Changing a nanobody against a Planctomycetota CxxH/CxxC protein

The surface this nanobody covers is a patch of short strands and neighboring loops, rich in histidine and tyrosine, with an acidic helix at one edge. The target is a CxxH/CxxC protein from unclassified Planctomycetota, possibly just one domain of it.

Target sequence: MSKHLYAIVDGEVHPFNCYKKYTEIDALVAYANTEEHAMELATMYEHGEIEPAAFRCNKCGGTHQVLQES

Starting nanobody: QVQLQESGGGLVQAGDSLRLSCTTSGSTFSSYIMGWFRQAPGEEREFGAQIGMYGGTIAADSVKGRFTISRDNAKNTVYLQMNSLKAEDTAVYYCAAILGINTRDPGSVDYWGQGTQVTVSS

This is the structural model for those sequences.
């Protein structure tokens, strides 16, 4: 299944915009199959089961801290 | 300086399918989050479905499984495939282009289309 970047802002999933600075609002970023999968990753982070890792964005050229599996 | 034009609305029967299109006439379509909102008579405009610049999608619970959003950056076009239409889907559907973070709030939308009417008779 294809994976995409999502933002999790105040407990809601949004499409990710790599030209915005999510760190100013403590948002999470997830690399996920679906909106539901993105929320599952956020929940795992809150439970201490995963940590974000560096993810290079080919569009903006920046590095983001991104939740993902394996 | 983005102009959005919806098309594909009409009158259909419950259970039918309909495909909406929205074409941009501005710069850099690929840099926007694109989406569809809808407004029934006497109601507030509400989030329907959105697609990110890399293809990730979200949808309102009321349309999940029935509506599919997609985009074609080469044609500067976003589509909404609406299947299994219900009378409750009757609304004006608005294309939206979004640059901000709070994408589900109509007040945060940067550019709107003029709207296209979808009417579902039972």
């Amino acid at each position: 299944m294809s994976k995409h970047l999502y933002a999790i802002v105040d407990g809601e999933v949004h499409p990710f915009n790599c030209y915005k600075k999510y760190t100013e609002i403590d948002a999470l970023v997830a690399y996920a199959n679906t909106e539901e999968h993105a929320m599952e990753l956020a929940t795992m982070y809150e439970h201490g089961e995963i940590e974000p890792a560096a993810f290079r964005c080919n569009k903006c050229g920046g590095t983001h801290q991104v939740l993902q599996e394996s | 300086q983005v102009q959005l034009q919806e098309s594909g609305g009409g009158l259909v029967q419950a259970g039918d399918s309909l495909r909406l299109s929205c074409t941009t006439s501005g710069s850099t379509f690929s840099s926007y989050i694109m989406g569809w909102f809808r407004q029934a008579p006497g109601e507030e405009r509400e989030f329907g479905a959105q697609i990110g610049m890399y293809g990730g999608t979200i949808a309102a619970d009321s349309v999940k499984g029935r509506f599919t959003i997609s985009r074609d950056n080469a044609k500067n076009t976003v589509y909404l495939q609406m299947n299994s239409l219900k009378a409750e889907d009757t609304a004006v559907y608005y294309c939206a282009a979004i640059l901000g973070i709070n994408t589900r709030d109509p007040g945060s939308v940067d550019y709107w289309g003029q709207g296209t009417q979808v009417t579902v008779s039972s």

All structures and binding changes here are predictions, with each variant ranked by its modelled interface and nothing measured. Residues are numbered sequentially along each chain, without an antibody numbering scheme.

At the start, the binder's CDR1 touches target P15, CDR2 spreads from target Y6 to K59, and CDR3 runs along target H14 and the loop beyond. Framework residue K64 forms salt bridges with target E35 and E36. Each step makes several substitutions in the current lead, initially this design, and is compared with that lead.

Step 1. G55S and T57K in CDR2, with N102T in CDR3, rank far lower. In the lead, T57 hydrogen-bonds through its backbone to target Y6, while G55 and N102 only graze target H4 and H14. The variant has no reliable predicted pose, so its new contacts are unknown and no single substitution can be blamed.

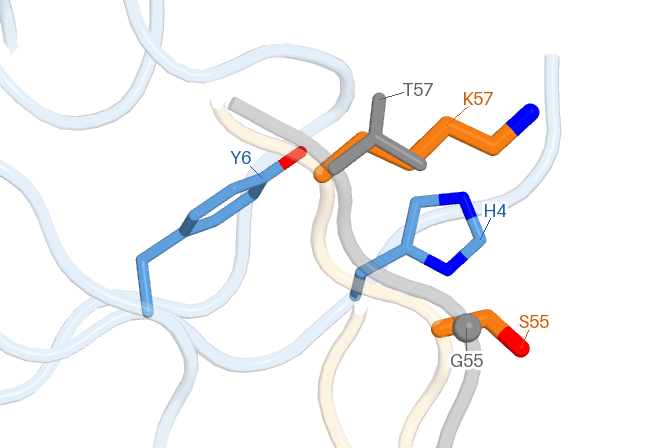
T57K and G55S near target H4 and Y6, with old side chains gray, new ones orange and target residues blue. Dashes in these pictures mark polar contacts in a single prediction; some don't hold up in repeat predictions, and the text doesn't count them.

Step 2. Y54R, G56S and T57S, all in CDR2, also rank far lower. Y54 lies against target C18 and K59, so arginine would bring a positive charge close to a lysine. G56 skims target H4, Y6 and P15, where a side chain may not fit. Both explanations are inferences, since the complex is not modelled with confidence.

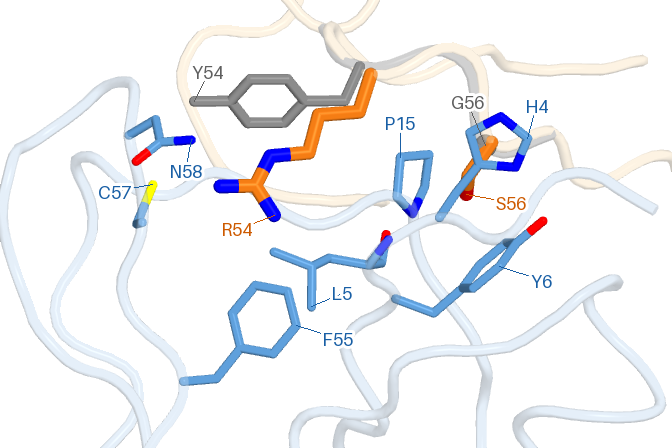
Y54R and G56S overlaid on the lead's pose, near target H4, Y6 and P15.

Step 3. With M53R and A59Y in CDR2 and I101R in CDR3, the design falls far below the lead. M53 rests on target N17 and Y19, A59 makes a backbone hydrogen bond to target E35, and I101 nestles among target V9, K20, Y22 and I25. Charge may suit that largely hydrophobic patch poorly, though no dependable pose emerges to show it.

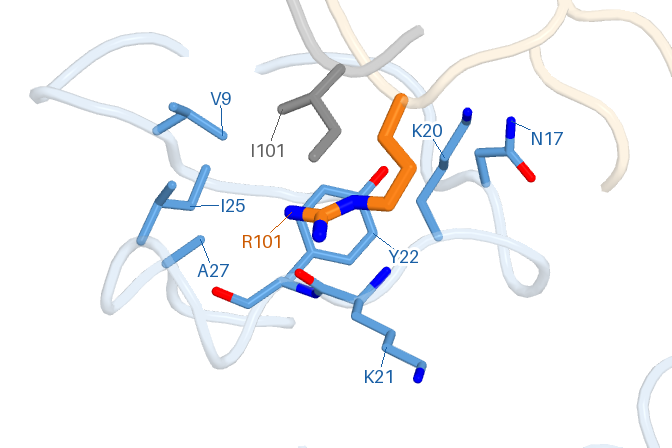
I101R overlaid on the lead's pose, among target V9, K20, Y22 and I25.

Step 4. G56S and I58W in CDR2, plus L99A in CDR3, rank much lower. I58 is surrounded by target Y6, V13, H14, P15 and E35, a space that tryptophan could overfill. Alanine shortens L99, whose backbone bonds to target N17. Where the altered binder would sit is uncertain.

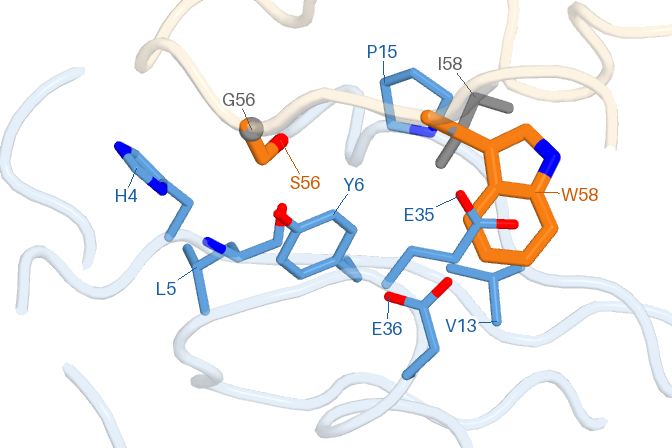
I58W and G56S overlaid on the lead's pose, near target Y6, V13 and E35.

Step 5. S31W in CDR1, G56K and L99V bring a large drop in rank. S31 only brushes target Y19, and tryptophan adds considerable bulk there. Lysine puts a long chain where G56 passes the target's strands. The model finds no convincing placement, leaving crowding as just one possibility.

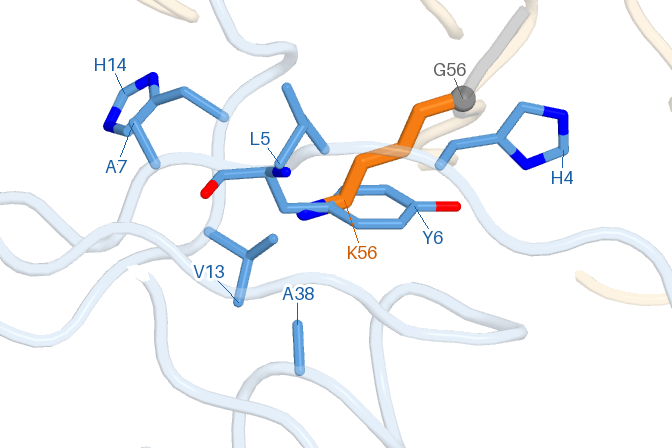
G56K overlaid on the lead's pose, near target H4, Y6 and V13.

Step 6. I33V in CDR1, with Y54I and T57I, ranks lower. V33 still meets target P15, I57 keeps the backbone bond to target Y6, and binder S30 gains a hydrogen bond to target K59. I54 retains target K59 but loses C18, perhaps because a short, branched side chain reaches less far than tyrosine. The starting design remains the lead.

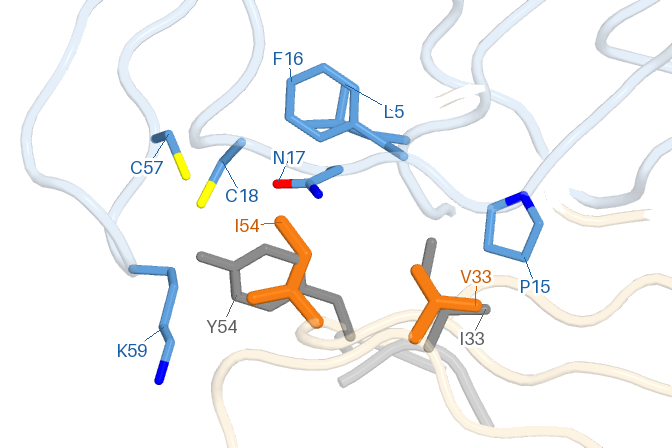
Y54I and I33V with target P15, C18 and K59.

Step 7. The combination of S30P in CDR1, T57R and L99N ranks far lower. S30 has no steady contact in the lead, but proline could restrict its loop. The other substitutions alter residues whose backbones bond to target Y6 and N17, and may shift them. No trustworthy pose is available to check this.

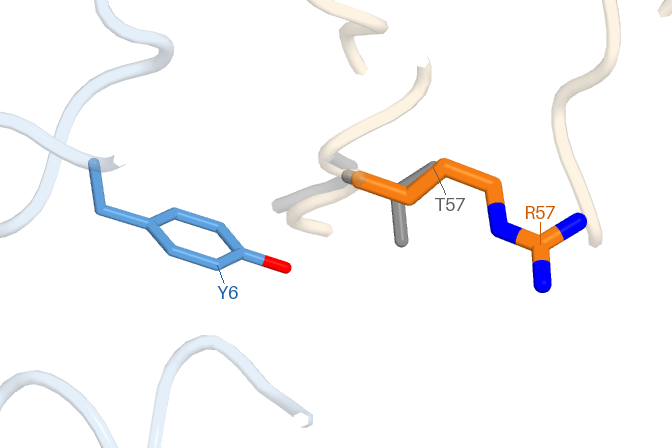
T57R overlaid on the lead's pose, beside target Y6.

Step 8. S30V, G55Y and A59W place the variant well below the lead, with its position on the target unresolved. Large rings replace G55, at the fringe of target H4, and A59, next to target E35. Aromatic side chains can add packing, but these close backbone approaches may leave them no room.

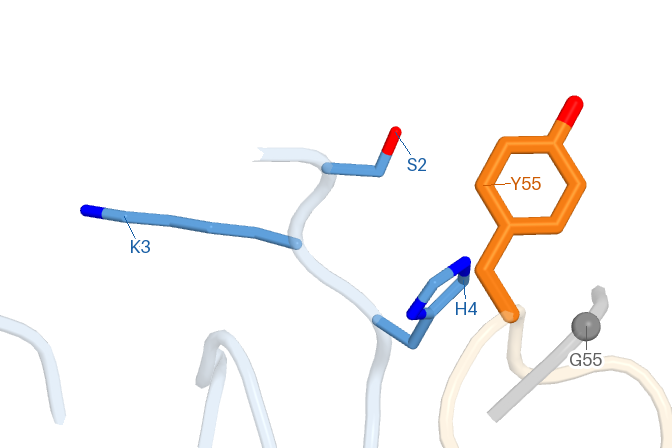
G55Y overlaid on the lead's pose, near target S2, K3 and H4.

Step 9. I51R, Y54T and A59E, all in CDR2, rank far lower. I51 has only marginal contact with target P15. Threonine removes the ring lying on target C18 and K59, and glutamate puts an acid near target E35. Lost packing and repulsion are both plausible, but the pose is too uncertain to tell.

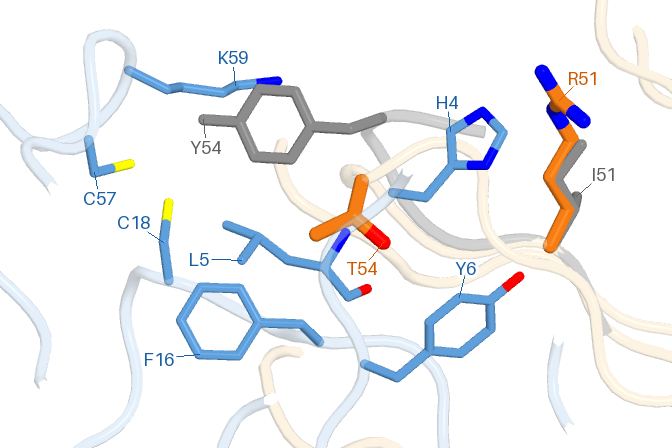
Y54T and I51R overlaid on the lead's pose, near target Y6, C18 and K59.

Step 10. Rank falls steeply with I51T, L99I and the CDR3 substitution R104I. In the lead, R104 lies along target E12 and H14, hydrogen-bonds to the backbone of target V13 and forms a salt bridge with target E35. An isoleucine side chain can supply neither polar interaction, which may be why no clear binding mode appears.

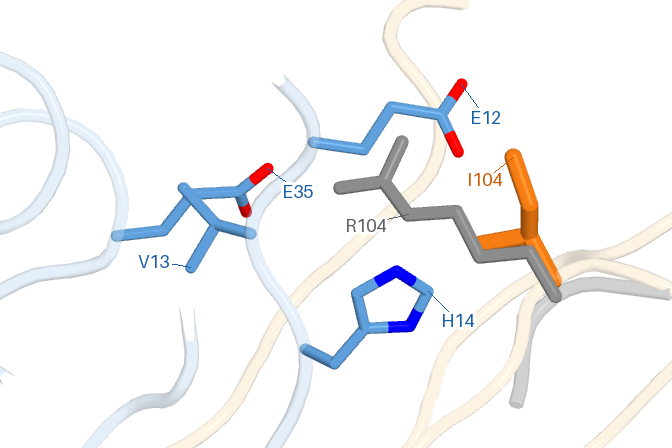
R104I overlaid on the lead's pose, with target E12, V13, H14 and E35.

Step 11. G56H, together with G100Q and T103V in CDR3, ranks much lower. T103 touches target P15 and bonds to target H14 through both backbone and side chain; valine has a similar shape but lacks the hydroxyl. Both glycines gain bulk, with G100 lying near target N17 and K20. The resulting pose is unreliable.

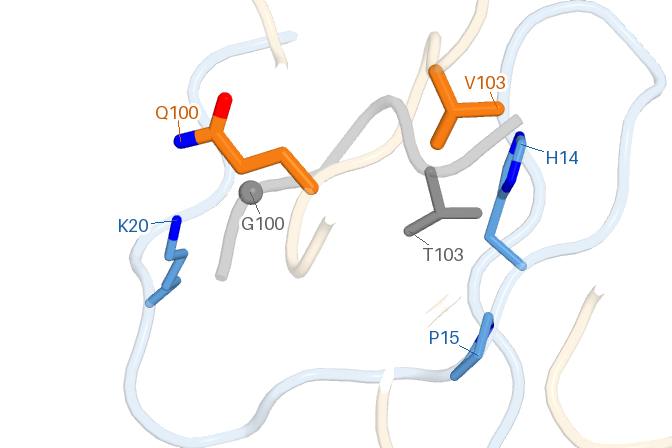
T103V and G100Q near target H14, P15 and K20.

Step 12. A59Y, I101R and N102S rank far lower and yield no settled complex. The first two repeat step 3 without M53R, so that substitution is not needed for such a drop. Bulk beside target E35 and charge near target K20 and I25 remain the likelier causes, as N102 has little contact to lose.

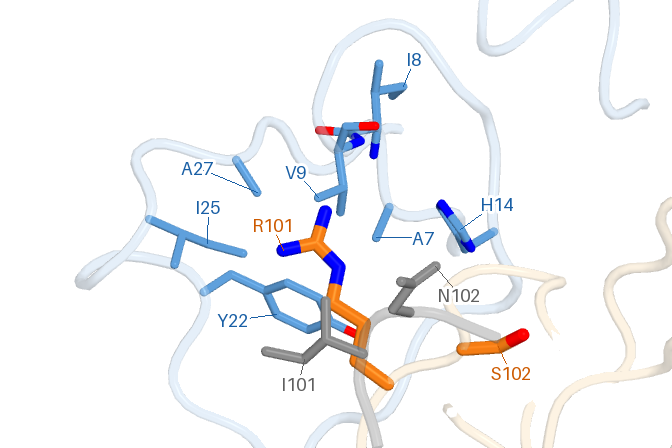
I101R and N102S overlaid on the lead's pose, near target V9, H14, Y22 and I25.

Step 13. Y54M, T57S and T103S rank higher, and the variant becomes the current lead. M54 keeps target C18 and K59, adds target F16 and C57, and makes a backbone hydrogen bond to target H4. Flexible methionine may follow this surface more closely than tyrosine. Binder M53 also reaches target K59. S103 gives up target P15 but keeps the hydrogen bonds to H14, while S57 loses its bond to target Y6. The gain belongs to the combination, though it shows that T57S from step 2 can be accommodated.

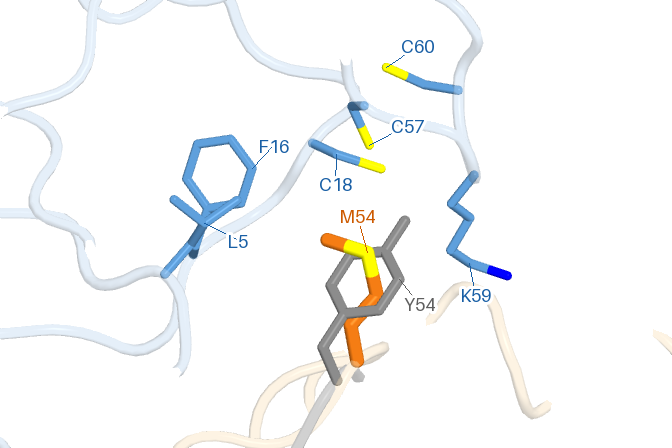
Y54M among target F16, C18, C57 and K59.

Step 14. S31H, G56K and S103P rank far below the new lead. There, S31 skims target Y19 and K59, and the G56 backbone bonds to target H4. Proline at 103 removes both the hydroxyl and the backbone NH, probably disrupting the bonds to target H14. The model cannot place the variant confidently.

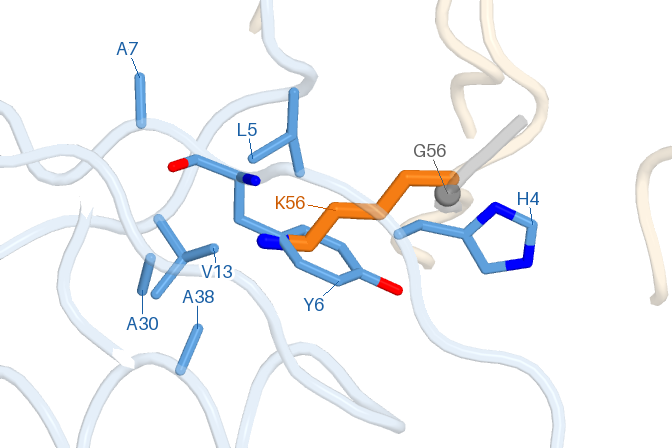
G56K overlaid on the lead's pose, near target H4, L5 and Y6.

Step 15. S30P, G56Y and S57G rank far lower, without a credible pose. S30 now makes a backbone bond to target K59 that proline could disturb, whereas S57 only brushes target Y6 and E35. Every replacement of G56 so far accompanies a large drop, suggesting that the loop needs glycine's small size or flexibility.

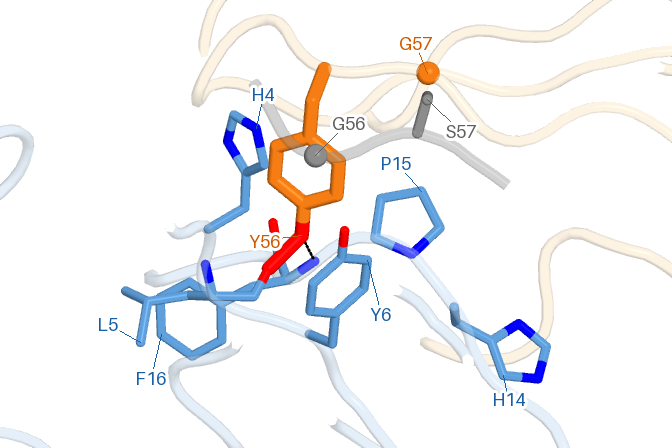
G56Y and S57G near target H4, Y6 and P15.

Step 16. A large fall in rank follows M53R, I58L and I101R. The arginines replace nonpolar side chains that each touch a target lysine, K59 for M53 and K20 for I101, so repulsion is plausible. Leucine changes the branching of the closely surrounded I58. With the binding mode in doubt, these effects cannot be separated.

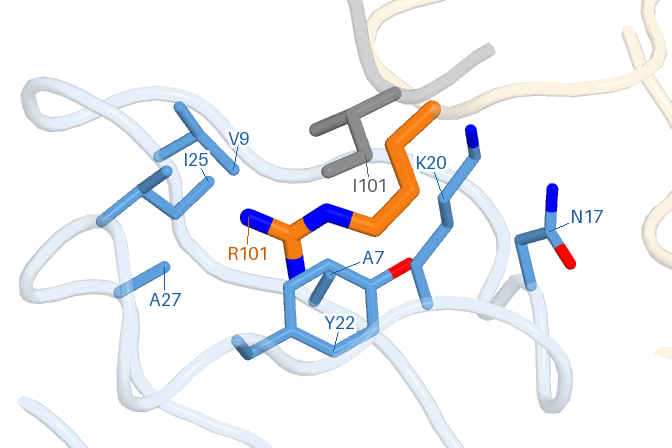
I101R overlaid on the lead's pose, near target K20, Y22 and I25.

Step 17. I33V, S57G and N102P rank higher, and all are carried forward. Where N102 only grazed target H14, P102 sits against target P15 and N17, and its ring may also stiffen CDR3. V33 keeps target P15, and G57 stays as peripheral as serine was. M54 loses target F16, C18 and C57, so that packing is evidently dispensable here. Proline is the likeliest source of the gain, but it is not tested alone.

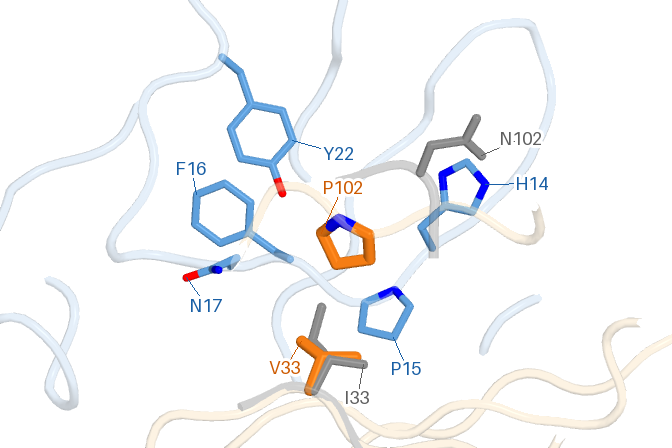
N102P and I33V with target H14, P15 and N17.

Step 18. G55S, G57L and L99M rank far lower, and the lead is unchanged. Side chains replace glycines bordering target H4 and Y6, possibly straining CDR2, and the pose becomes uncertain. Every replacement of L99 accompanies a large drop, although its backbone bond to target N17 does not explain a preference for leucine.

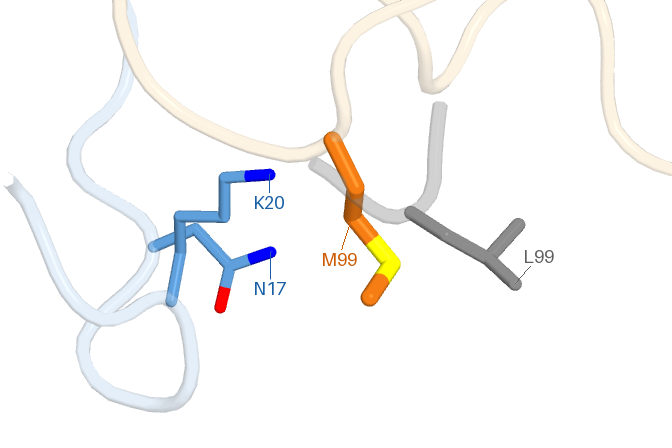
L99M near target N17 and K20.

The best design is the lead from step 17, which differs from the start by I33V, Y54M, T57G, N102P and T103S. It ranks far higher than the starting nanobody, and its interface is predicted with confidence.

Final sequence: QVQLQESGGGLVQAGDSLRLSCTTSGSTFSSYVMGWFRQAPGEEREFGAQIGMMGGGIAADSVKGRFTISRDNAKNTVYLQMNSLKAEDTAVYYCAAILGIPSRDPGSVDYWGQGTQVTVSS

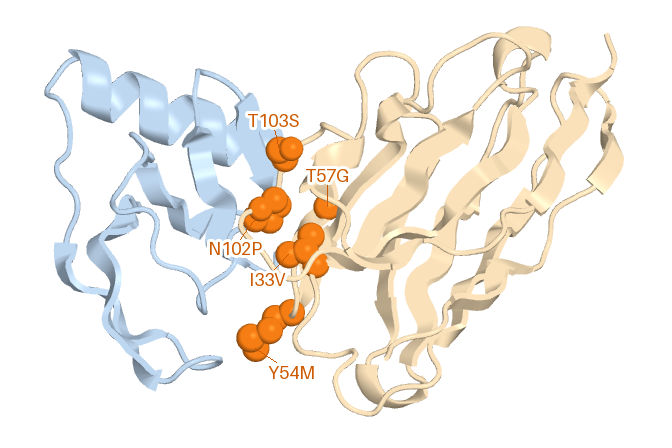
The final complex, with the target pale blue, the binder pale orange and the changed side chains as orange spheres.

Against this target, the predictions favor compact nonpolar side chains around target P15, supplied by binder V33, I58 and P102. They favor methionines at binder 53 and 54 against target K59, and isoleucine at 101 against target K20, Y22 and I25. Binder R104 and K64 provide positive charge for target E35. Backbone hydrogen bonds complete the interface, from binder S30 to target K59, M54 to target H4, A59 to target E35, and L99 and G100 to target N17.

The higher-ranking designs keep glycines at binder 55 and 56, leucine at 99, a small residue at 57 and a hydroxyl at 103. The predictions disfavor bulk at 55 through 59, arginine at 53, 54 or 101, and loss of R104. Because substitutions always come in groups, these preferences are inferred from patterns rather than established one position at a time.